Nanobody variants against a Paraburkholderia LysR family regulator

The target is a DNA-binding transcriptional LysR family regulator from Paraburkholderia.

Target sequence: MTAVQSANPGNSFATDEFAQIQTFIKVVDDGSFSAAARCTNSSVSSIARQLQALQVELGIRLLNRTTRGLALTEPGQVFHDRVSTIAREFSNAKSEAASFRGPDHFLTCCSDTRTWALIFH

Starting nanobody, numbered sequentially along the chain: QVQLQESGGGLVQAGGSLRLSCAASGTRISLYILGWYRQAPGKEREFVATIYHSGRARYADSVKGRFTISRDNAKNTVYLQMNSLKPEDTAVYYCAVNLMFSDDSGEPGAYWGQGTQVTVSS

The two are predicted to dock like this:
Amino acid sequence: MTAVQSANPGNSFATDEFAQIQTFIKVVDDGSFSAAARCTNSSVSSIARQLQALQVELGIRLLNRTTRGLALTEPGQVFHDRVSTIAREFSNAKSEAASFRGPDHFLTCCSDTRTWALIFH
Amino acid sequence: QVQLQESGGGLVQAGGSLRLSCAASGTRISLYILGWYRQAPGKEREFVATIYHSGRARYADSVKGRFTISRDNAKNTVYLQMNSLKPEDTAVYYCAVNLMFSDDSGEPGAYWGQGTQVTVSS
């Protein structure tokens, strides 16, 4: 298993970053912080903190605040397109691997964040 | 400055079709959630359709199966294809840029067009 995190200063990839990316995808896809918070069983303030942490880690502003709400930046739109594809391919890879468990074992796809953490530690 | 201009409205007989267009300037529509709303005389403005960044669309129950929202980011334009039109679809149709909100209130869009009249005769 290849560790997702690195001990190198300034280049560390935290396990939280992939969760933060998934939160970003959900917010954009749902168009609402509240809807994303309900889906992830978290608070709107937690969602906002995750997105802010992601922007700091990337050094890129993904969302612009306006007086009435938030919109994507151009870098945010590009990033969303790319990470959405990566997330789908990761889900596909998990499903393909699971198909080798045998004919009498049936799995329903699920959003088990504990499985993600184990993979990316 | 964001500007939205609707077009494609007009008079059409019941059962007919129209395609509305909304050309945007001063921004890129790919950055926003986009929507169509309508307002009949003496009535409140009501939701018609929304298209999200992913391409997912939502529709009011009254128009599901008859209307299709789409967008062309290269032309910076949003469309509403309206089929099987009914007299109750008569209204001024507005295109709007919607923003992500911290709650589910579904506030009206941040920027609105001037509207285009659609009249469906029986």
């Amino acid at each position: 298993m290849t560790a997702v995190q690195s001990a190198n200063p300034g280049n560390s990839f935290a396990t939280d970053e992939f969760a933060q990316i998934q939160t970003f995808i959900k917010v954009v896809d749902d168009g609402s912080f509240s809807a994303a918070a309900r889906c992830t069983n978290s608070s709107v303030s937690s969602i906002a903190r995750q997105l802010q942490a992601l922007q700091v880690e990337l050094g890129i502003r993904l969302l612009n605040r306006t007086t009435r709400g938030l919109a994507l930046t151009e870098p945010g739109q590009v990033f969303h397109d790319r990470v959405s594809t990566i997330a789908r391919e990761f889900s596909n890879a998990k499903s393909e691997a699971a198909s080798f468990r045998g004919p009498d074992h049936f799995l329903t796809c699920c959003s088990d964040t504990r499985t993600w953490a184990l993979i990316f530690h | 400055q964001v500007q939205l201009q609707e077009s494609g409205g007009g008079l059409v007989q019941a059962g007919g079709s129209l395609r509305l267009s909304c050309a945007a300037s001063g921004t890129r529509i790919s950055l926003y959630i986009l929507g169509w709303y309508r307002q009949a005389p003496g009535k409140e403005r009501e939701f018609v359709a929304t298209i999200y960044h992913s391409g997912r669309a939502r529709y009011a129950d009254s128009v599901k199966g008859r209307f299709t929202i789409s967008r062309d980011n290269a032309k910076n334009t949003v469309y509403l294809q309206m089929n099987s039109l009914k007299p109750e679809d008569t209204a001024v149709y507005y295109c709007a840029v919607n923003l992500m909100f911290s709650d589910d209130s579904g506030e009206p869009g941040a920027y609105w067009g001037q509207g285009t009249q659609v009249t469906v005769s029986s």

Every structure and outcome here is predicted, and none is measured.

Variant 1. Ser30Tyr/Phe101Asn changes the binder's Ser30 in CDR1, which rests against target Gln77, and Phe101 in CDR3, which contacts target Arg68 and shares a backbone hydrogen bond with target Phe33. The predicted binding verdict is strongly favorable, and this becomes the parent sequence for further changes. Tyr30 keeps the Gln77 contact and hydrogen-bonds to target Glu74, while Asn101 retains only the backbone bond. Binder Arg56 gains a salt bridge to target Asp30, and binder Glu107 loses its bridge to Arg68. Tyrosine's longer reach may help, but neither change is tested alone.

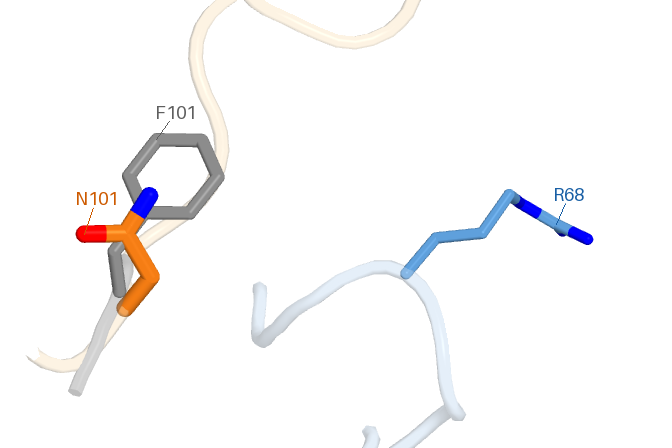
Phe101Asn beside target Arg68, with the old side chain gray, the new one orange and target residues blue. In every panel, a dashed line is a polar contact in that particular model; only those that persist from model to model count as bonds in the text.

Variant 2. Tyr32Leu replaces a CDR1 ring lying against target Ala71. Applied to this binder, it is predicted to be highly detrimental to binding. No reliable bound arrangement emerges, so the reason is uncertain, but branched leucine may cover the small alanine less well than a flat ring.

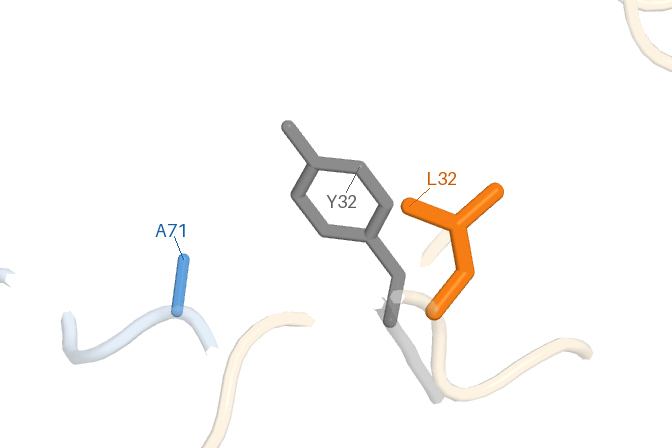
Tyr32Leu beside target Ala71.

Variant 3. Tyr52His alters a CDR2 residue that touches target Asp30 and Gly31. Our model suggests that it greatly hinders recognition of the target. The binder cannot be placed with confidence. A smaller, more polar ring may be a poor cover for the backbone exposed at the glycine.

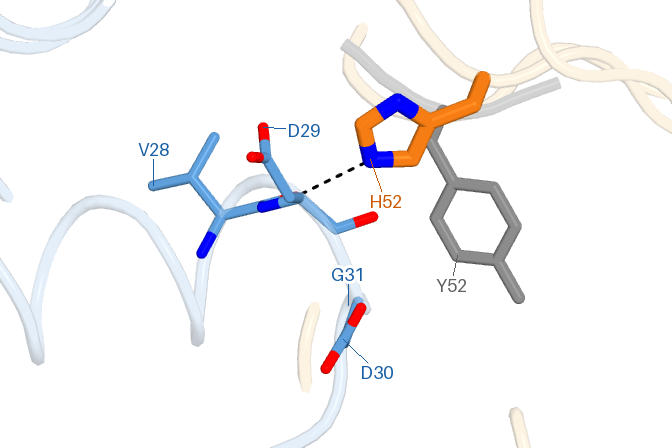
Tyr52His with target Val28, Asp29, Asp30 and Gly31.

Variant 4. Leu99Pro changes a CDR3 residue lying along target Arg68, Gly69 and Leu70. Relative to the parent sequence, it is expected to be about neutral for binding, and it is not kept. Proline still meets Arg68 and Gly69 but misses Leu70, while binder Met100 gains contact with target Leu63. A compact nonpolar residue seems sufficient here.

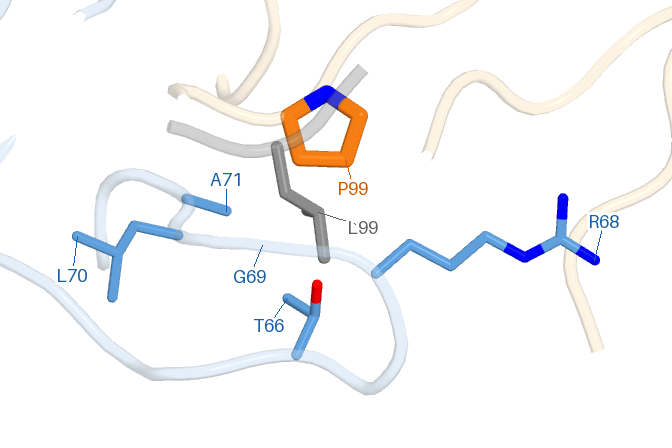
Leu99Pro with target Arg68, Gly69 and Leu70.

Variant 5. Met100Asn replaces a CDR3 residue that contacts target Gly31, Leu70 and Ala71 and pairs with the Leu70 backbone. The computed verdict on binding is strongly unfavorable. There is no dependable structure to inspect, but a short amide probably cannot replace methionine's hydrophobic contact.

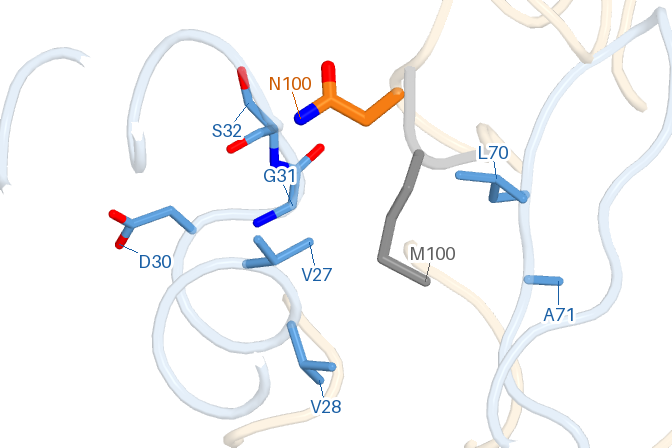
Met100Asn laid onto the parent's pose, near target Gly31, Leu70 and Ala71.

Variant 6. His53Gly removes a CDR2 ring that leans on target Val28 and Leu72. In this binder, the change is predicted to be very damaging to binding. The complex is left uncertain. Glycine may both uncover these hydrophobic residues and loosen the binder's loop.

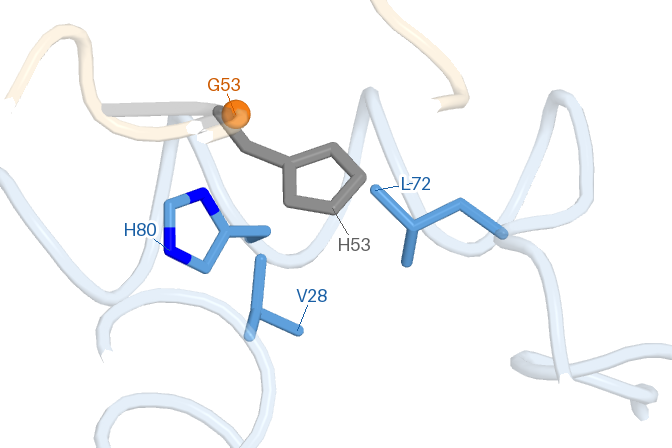
His53Gly with target Val28, Leu72 and His80.

Variant 7. Tyr30Met/Tyr32Ser replaces both CDR1 tyrosines, the first touching target Glu74 and Gln77, the second target Ala71. Modelling suggests that the pair severely hinders recognition. No trustworthy pose results. Losing the rings and the hydrogen bond to Glu74 is a plausible cause, though the changes cannot be weighed separately.

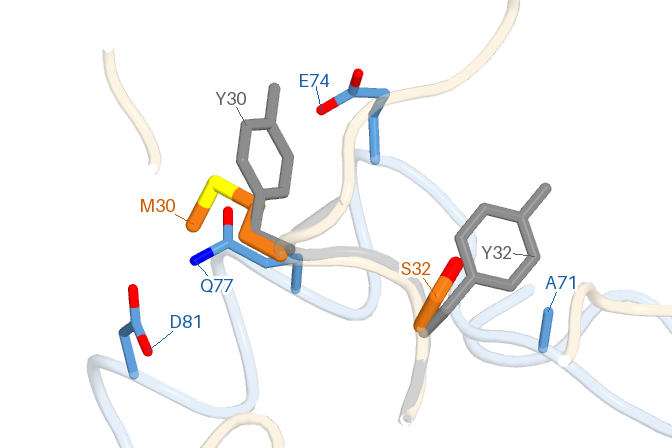
Tyr30Met/Tyr32Ser laid onto the parent's pose, near target Ala71, Glu74 and Gln77.

Variant 8. Gly109Val adds a side chain at a CDR3 position with no consistent target contact. Compared with the parent sequence, it is expected to benefit binding, and it is carried forward. Val109 hydrogen-bonds to target Arg68 through its own backbone, so valine may act indirectly, steadying a flexible loop in a useful shape.

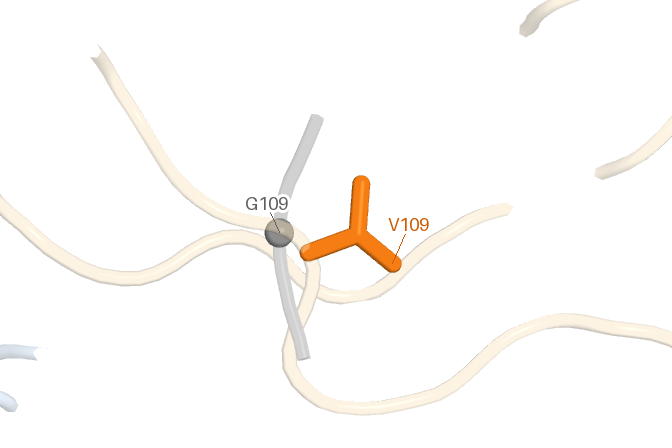
Gly109Val, with no target residue close enough to draw.

Variant 9. Asn101Ser shortens a CDR3 residue that now pairs with the backbone of target Gly31 and hydrogen-bonds to target Ser32. The predicted binding verdict is favorable, and serine joins the parent sequence. It gives up Ser32 but bonds backbone to backbone with both target Gly31 and Phe33. A smaller side chain may let the main chains align better.

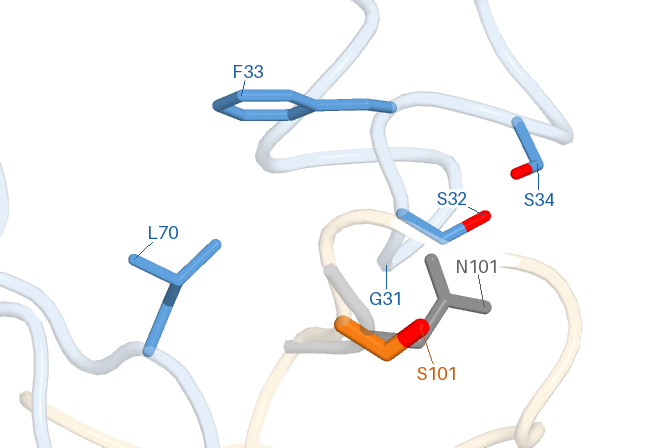
Asn101Ser with target Gly31, Ser32 and Phe33.

Variant 10. Ser102Phe enlarges a CDR3 residue that touches target Phe33. Applied here, it is predicted to be strongly detrimental to binding. The model settles on no clear complex, perhaps because the ring crowds the space between Phe33 and the target segment from Arg65 to Leu70.

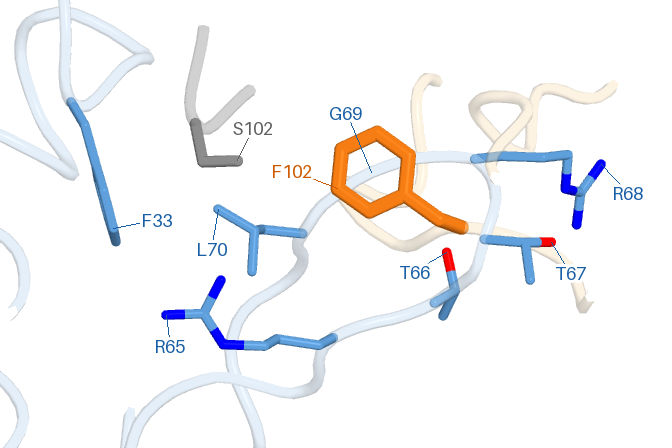
Ser102Phe laid onto the parent's pose, near target Phe33, Arg65 and Leu70.

Variant 11. Leu31Met/Ile33Gln alters CDR1, where Leu31 lies along target Leu72, Thr73 and Glu74, and Ile33 grazes target Gly31. Our model suggests that the pair greatly impairs recognition. Met31 preserves the backbone bond to Leu72 but shifts its packing to target Ala71, and binder Tyr30 loses its hydrogen bond to Glu74. Gln33 remains marginal. Leucine's shape may hold the loop in place, although the polar glutamine could also be responsible.

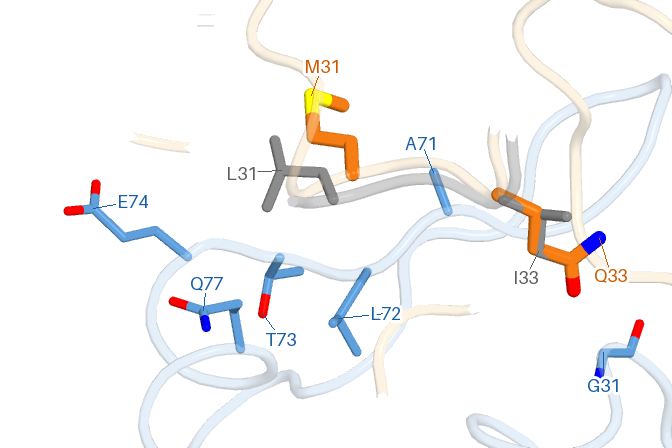
Leu31Met/Ile33Gln with target Gly31, Ala71, Leu72 and Glu74.

Variant 12. Tyr32Arg puts a charged side chain in place of the ring on target Ala71. Relative to the parent sequence, predicted binding is far poorer. The binder's placement is unresolved. Alanine offers a charge no partner, but since leucine also fares badly, the missing ring is the likelier common cause.

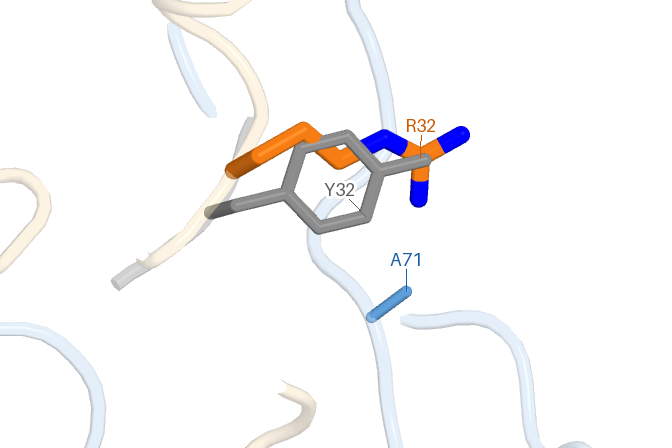
Tyr32Arg beside target Ala71.

Variant 13. Arg28Asn/Met100Ala changes a CDR1 arginine that skims target Glu74 and the methionine now nestled among target Val28, Gly31, Leu70 and Ala71. The computed binding verdict is strongly unfavorable. No reliable pose is found. Lost hydrophobic bulk at position 100 would agree with Met100Asn, but Arg28Asn may contribute.

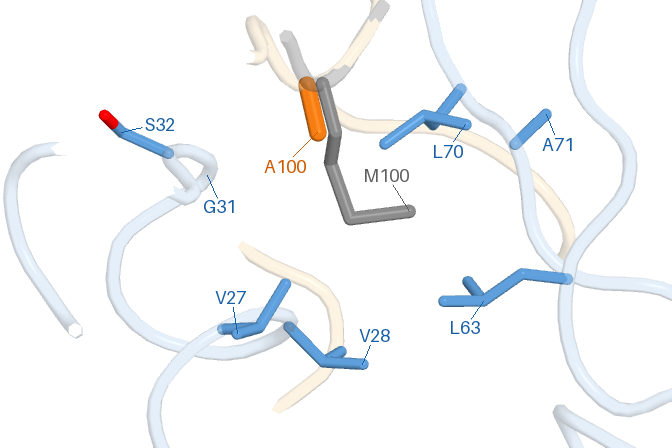
Met100Ala with target Val28, Gly31, Leu70 and Ala71.

Variant 14. Ser54Leu/Met100Ile changes a CDR2 serine in faint contact with target Asp29, along with that same methionine. In this binder, the pair is predicted to be beneficial for binding, and both changes are kept. Leu54 reaches target His80. Ile100 trades target Ala71 for Phe33 and retains its other partners. Binder Ser102 gains a hydrogen bond to target Arg65 and binder Pro108 meets target Arg68, while binder Asp104 loses a salt bridge to target Arg38. Better nonpolar packing at either changed position could explain the gain.

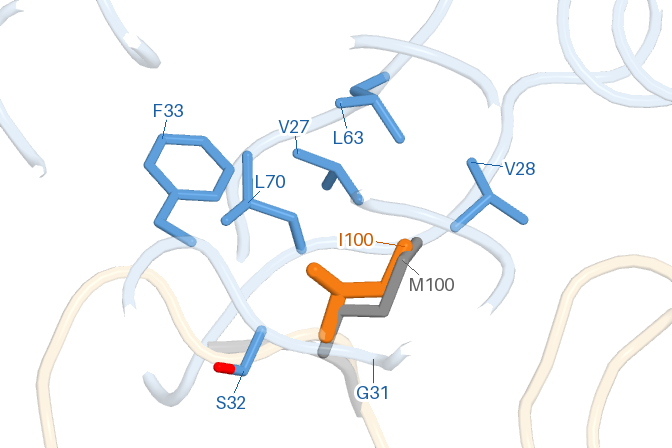
Met100Ile with target Val28, Gly31, Phe33 and Leu70.

Variant 15. Tyr30His swaps the CDR1 ring that contacts target Glu74 and Gln77. Our model suggests that recognition is essentially unaffected, and tyrosine stays. Histidine reproduces these contacts, including the hydrogen bond to Glu74, so either ring with a hydrogen-bond donor appears to serve.

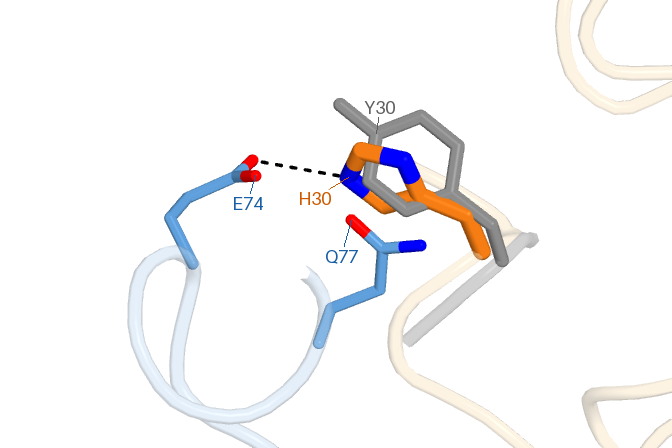
Tyr30His with target Glu74 and Gln77.

Variant 16. Leu99Asn/Asp104Gln changes the CDR3 leucine lying along target Arg68 to Leu70 and an aspartate hydrogen-bonded to target Ser34. Against the parent sequence, the pair is expected to be highly detrimental to binding. Asn99 keeps leucine's neighbors and adds a hydrogen bond to target Thr66, but Gln104 only brushes target Ser34 and Val44. Binder Pro108 and Val109 both lose Arg68. A polar residue at 99 may unsettle the loop, though its effect is not isolated.

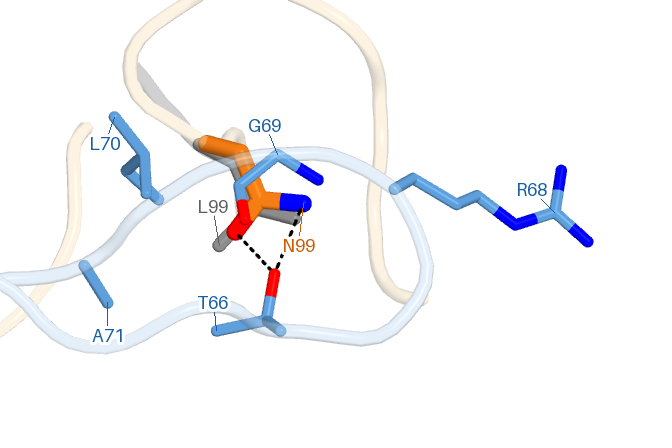
Leu99Asn with target Thr66, Arg68, Gly69 and Leu70.

Variant 17. Tyr32Val sets a small branched residue where the ring covers target Ala71. The modelled verdict on binding is strongly unfavorable. Valine scarcely reaches Ala71, and contacts shift across the interface: binder Leu54 gains target Asp81, for example, while binder Tyr52 and Pro108 lose target Asp30 and Arg68. Together with the leucine and arginine results, this suggests that tyrosine helps seat the whole binder.

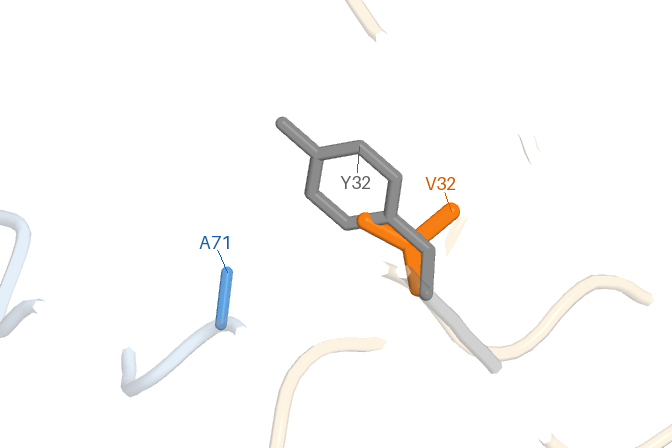
Tyr32Val beside target Ala71.

Variant 18. Asp104Ser removes the CDR3 carboxylate at a position hydrogen-bonded to target Ser34. Applied to this binder, it is predicted to be roughly neutral for binding, and it is not adopted. Ser104 makes only glancing contact with Ser34, while binder Leu31 picks up target Thr73. The hydrogen bond appears dispensable, perhaps because water can replace it.

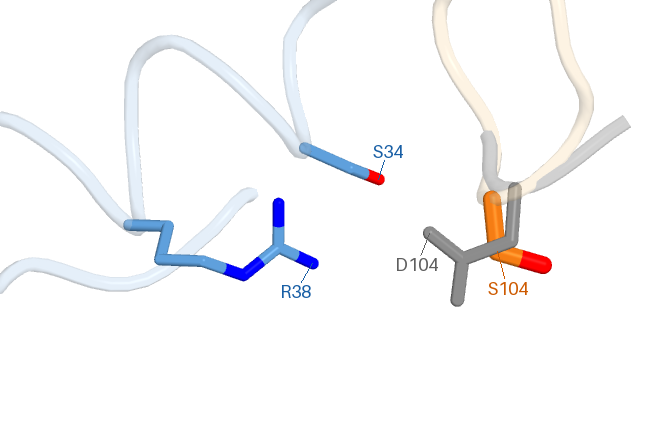
Asp104Ser with target Ser34 and Arg38.

The best design overall carries Ser30Tyr/Ser54Leu/Met100Ile/Phe101Ser/Gly109Val. It is predicted to bind far better than the starting nanobody, and its interface is modelled with confidence.

Final sequence: QVQLQESGGGLVQAGGSLRLSCAASGTRIYLYILGWYRQAPGKEREFVATIYHLGRARYADSVKGRFTISRDNAKNTVYLQMNSLKPEDTAVYYCAVNLISSDDSGEPVAYWGQGTQVTVSS

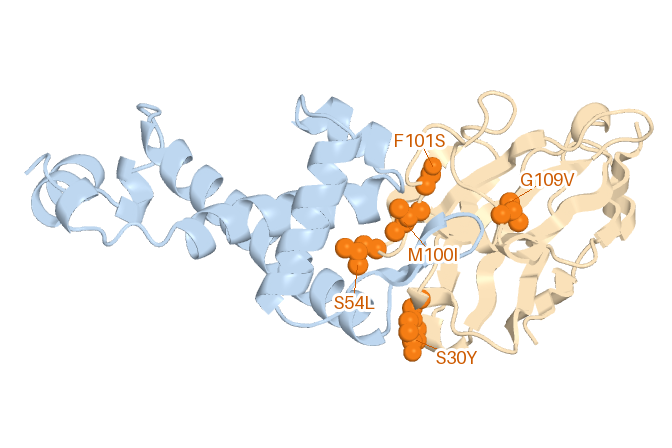
The final complex, with the target pale blue, the binder pale orange and side chains that differ from the start as orange spheres.

Against this target, the predictions favor backbone pairing supported by well-fitted rings and nonpolar side chains. In CDR1, that means tyrosine or histidine at 30 to bond with target Glu74, Leu31 paired with target Leu72, and Tyr32 over target Ala71. In CDR2, they favor keeping Tyr52 on target Asp30 and His53 on target Val28 and Leu72. Binder Leu54 is supported only in combination with Ile100.

In CDR3, they favor leucine or proline at 99, a sizable hydrophobic residue at 100 facing target Val28 and Leu70, and serine at 101 for pairing with the backbone of target Gly31 and Phe33. Valine is preferred to glycine at binder position 109, while 104 accepts aspartate or serine. The predictions argue against replacing the binder's rings at 32, 52 and 53, putting a small or polar residue at 100, or adding a bulky ring at 102.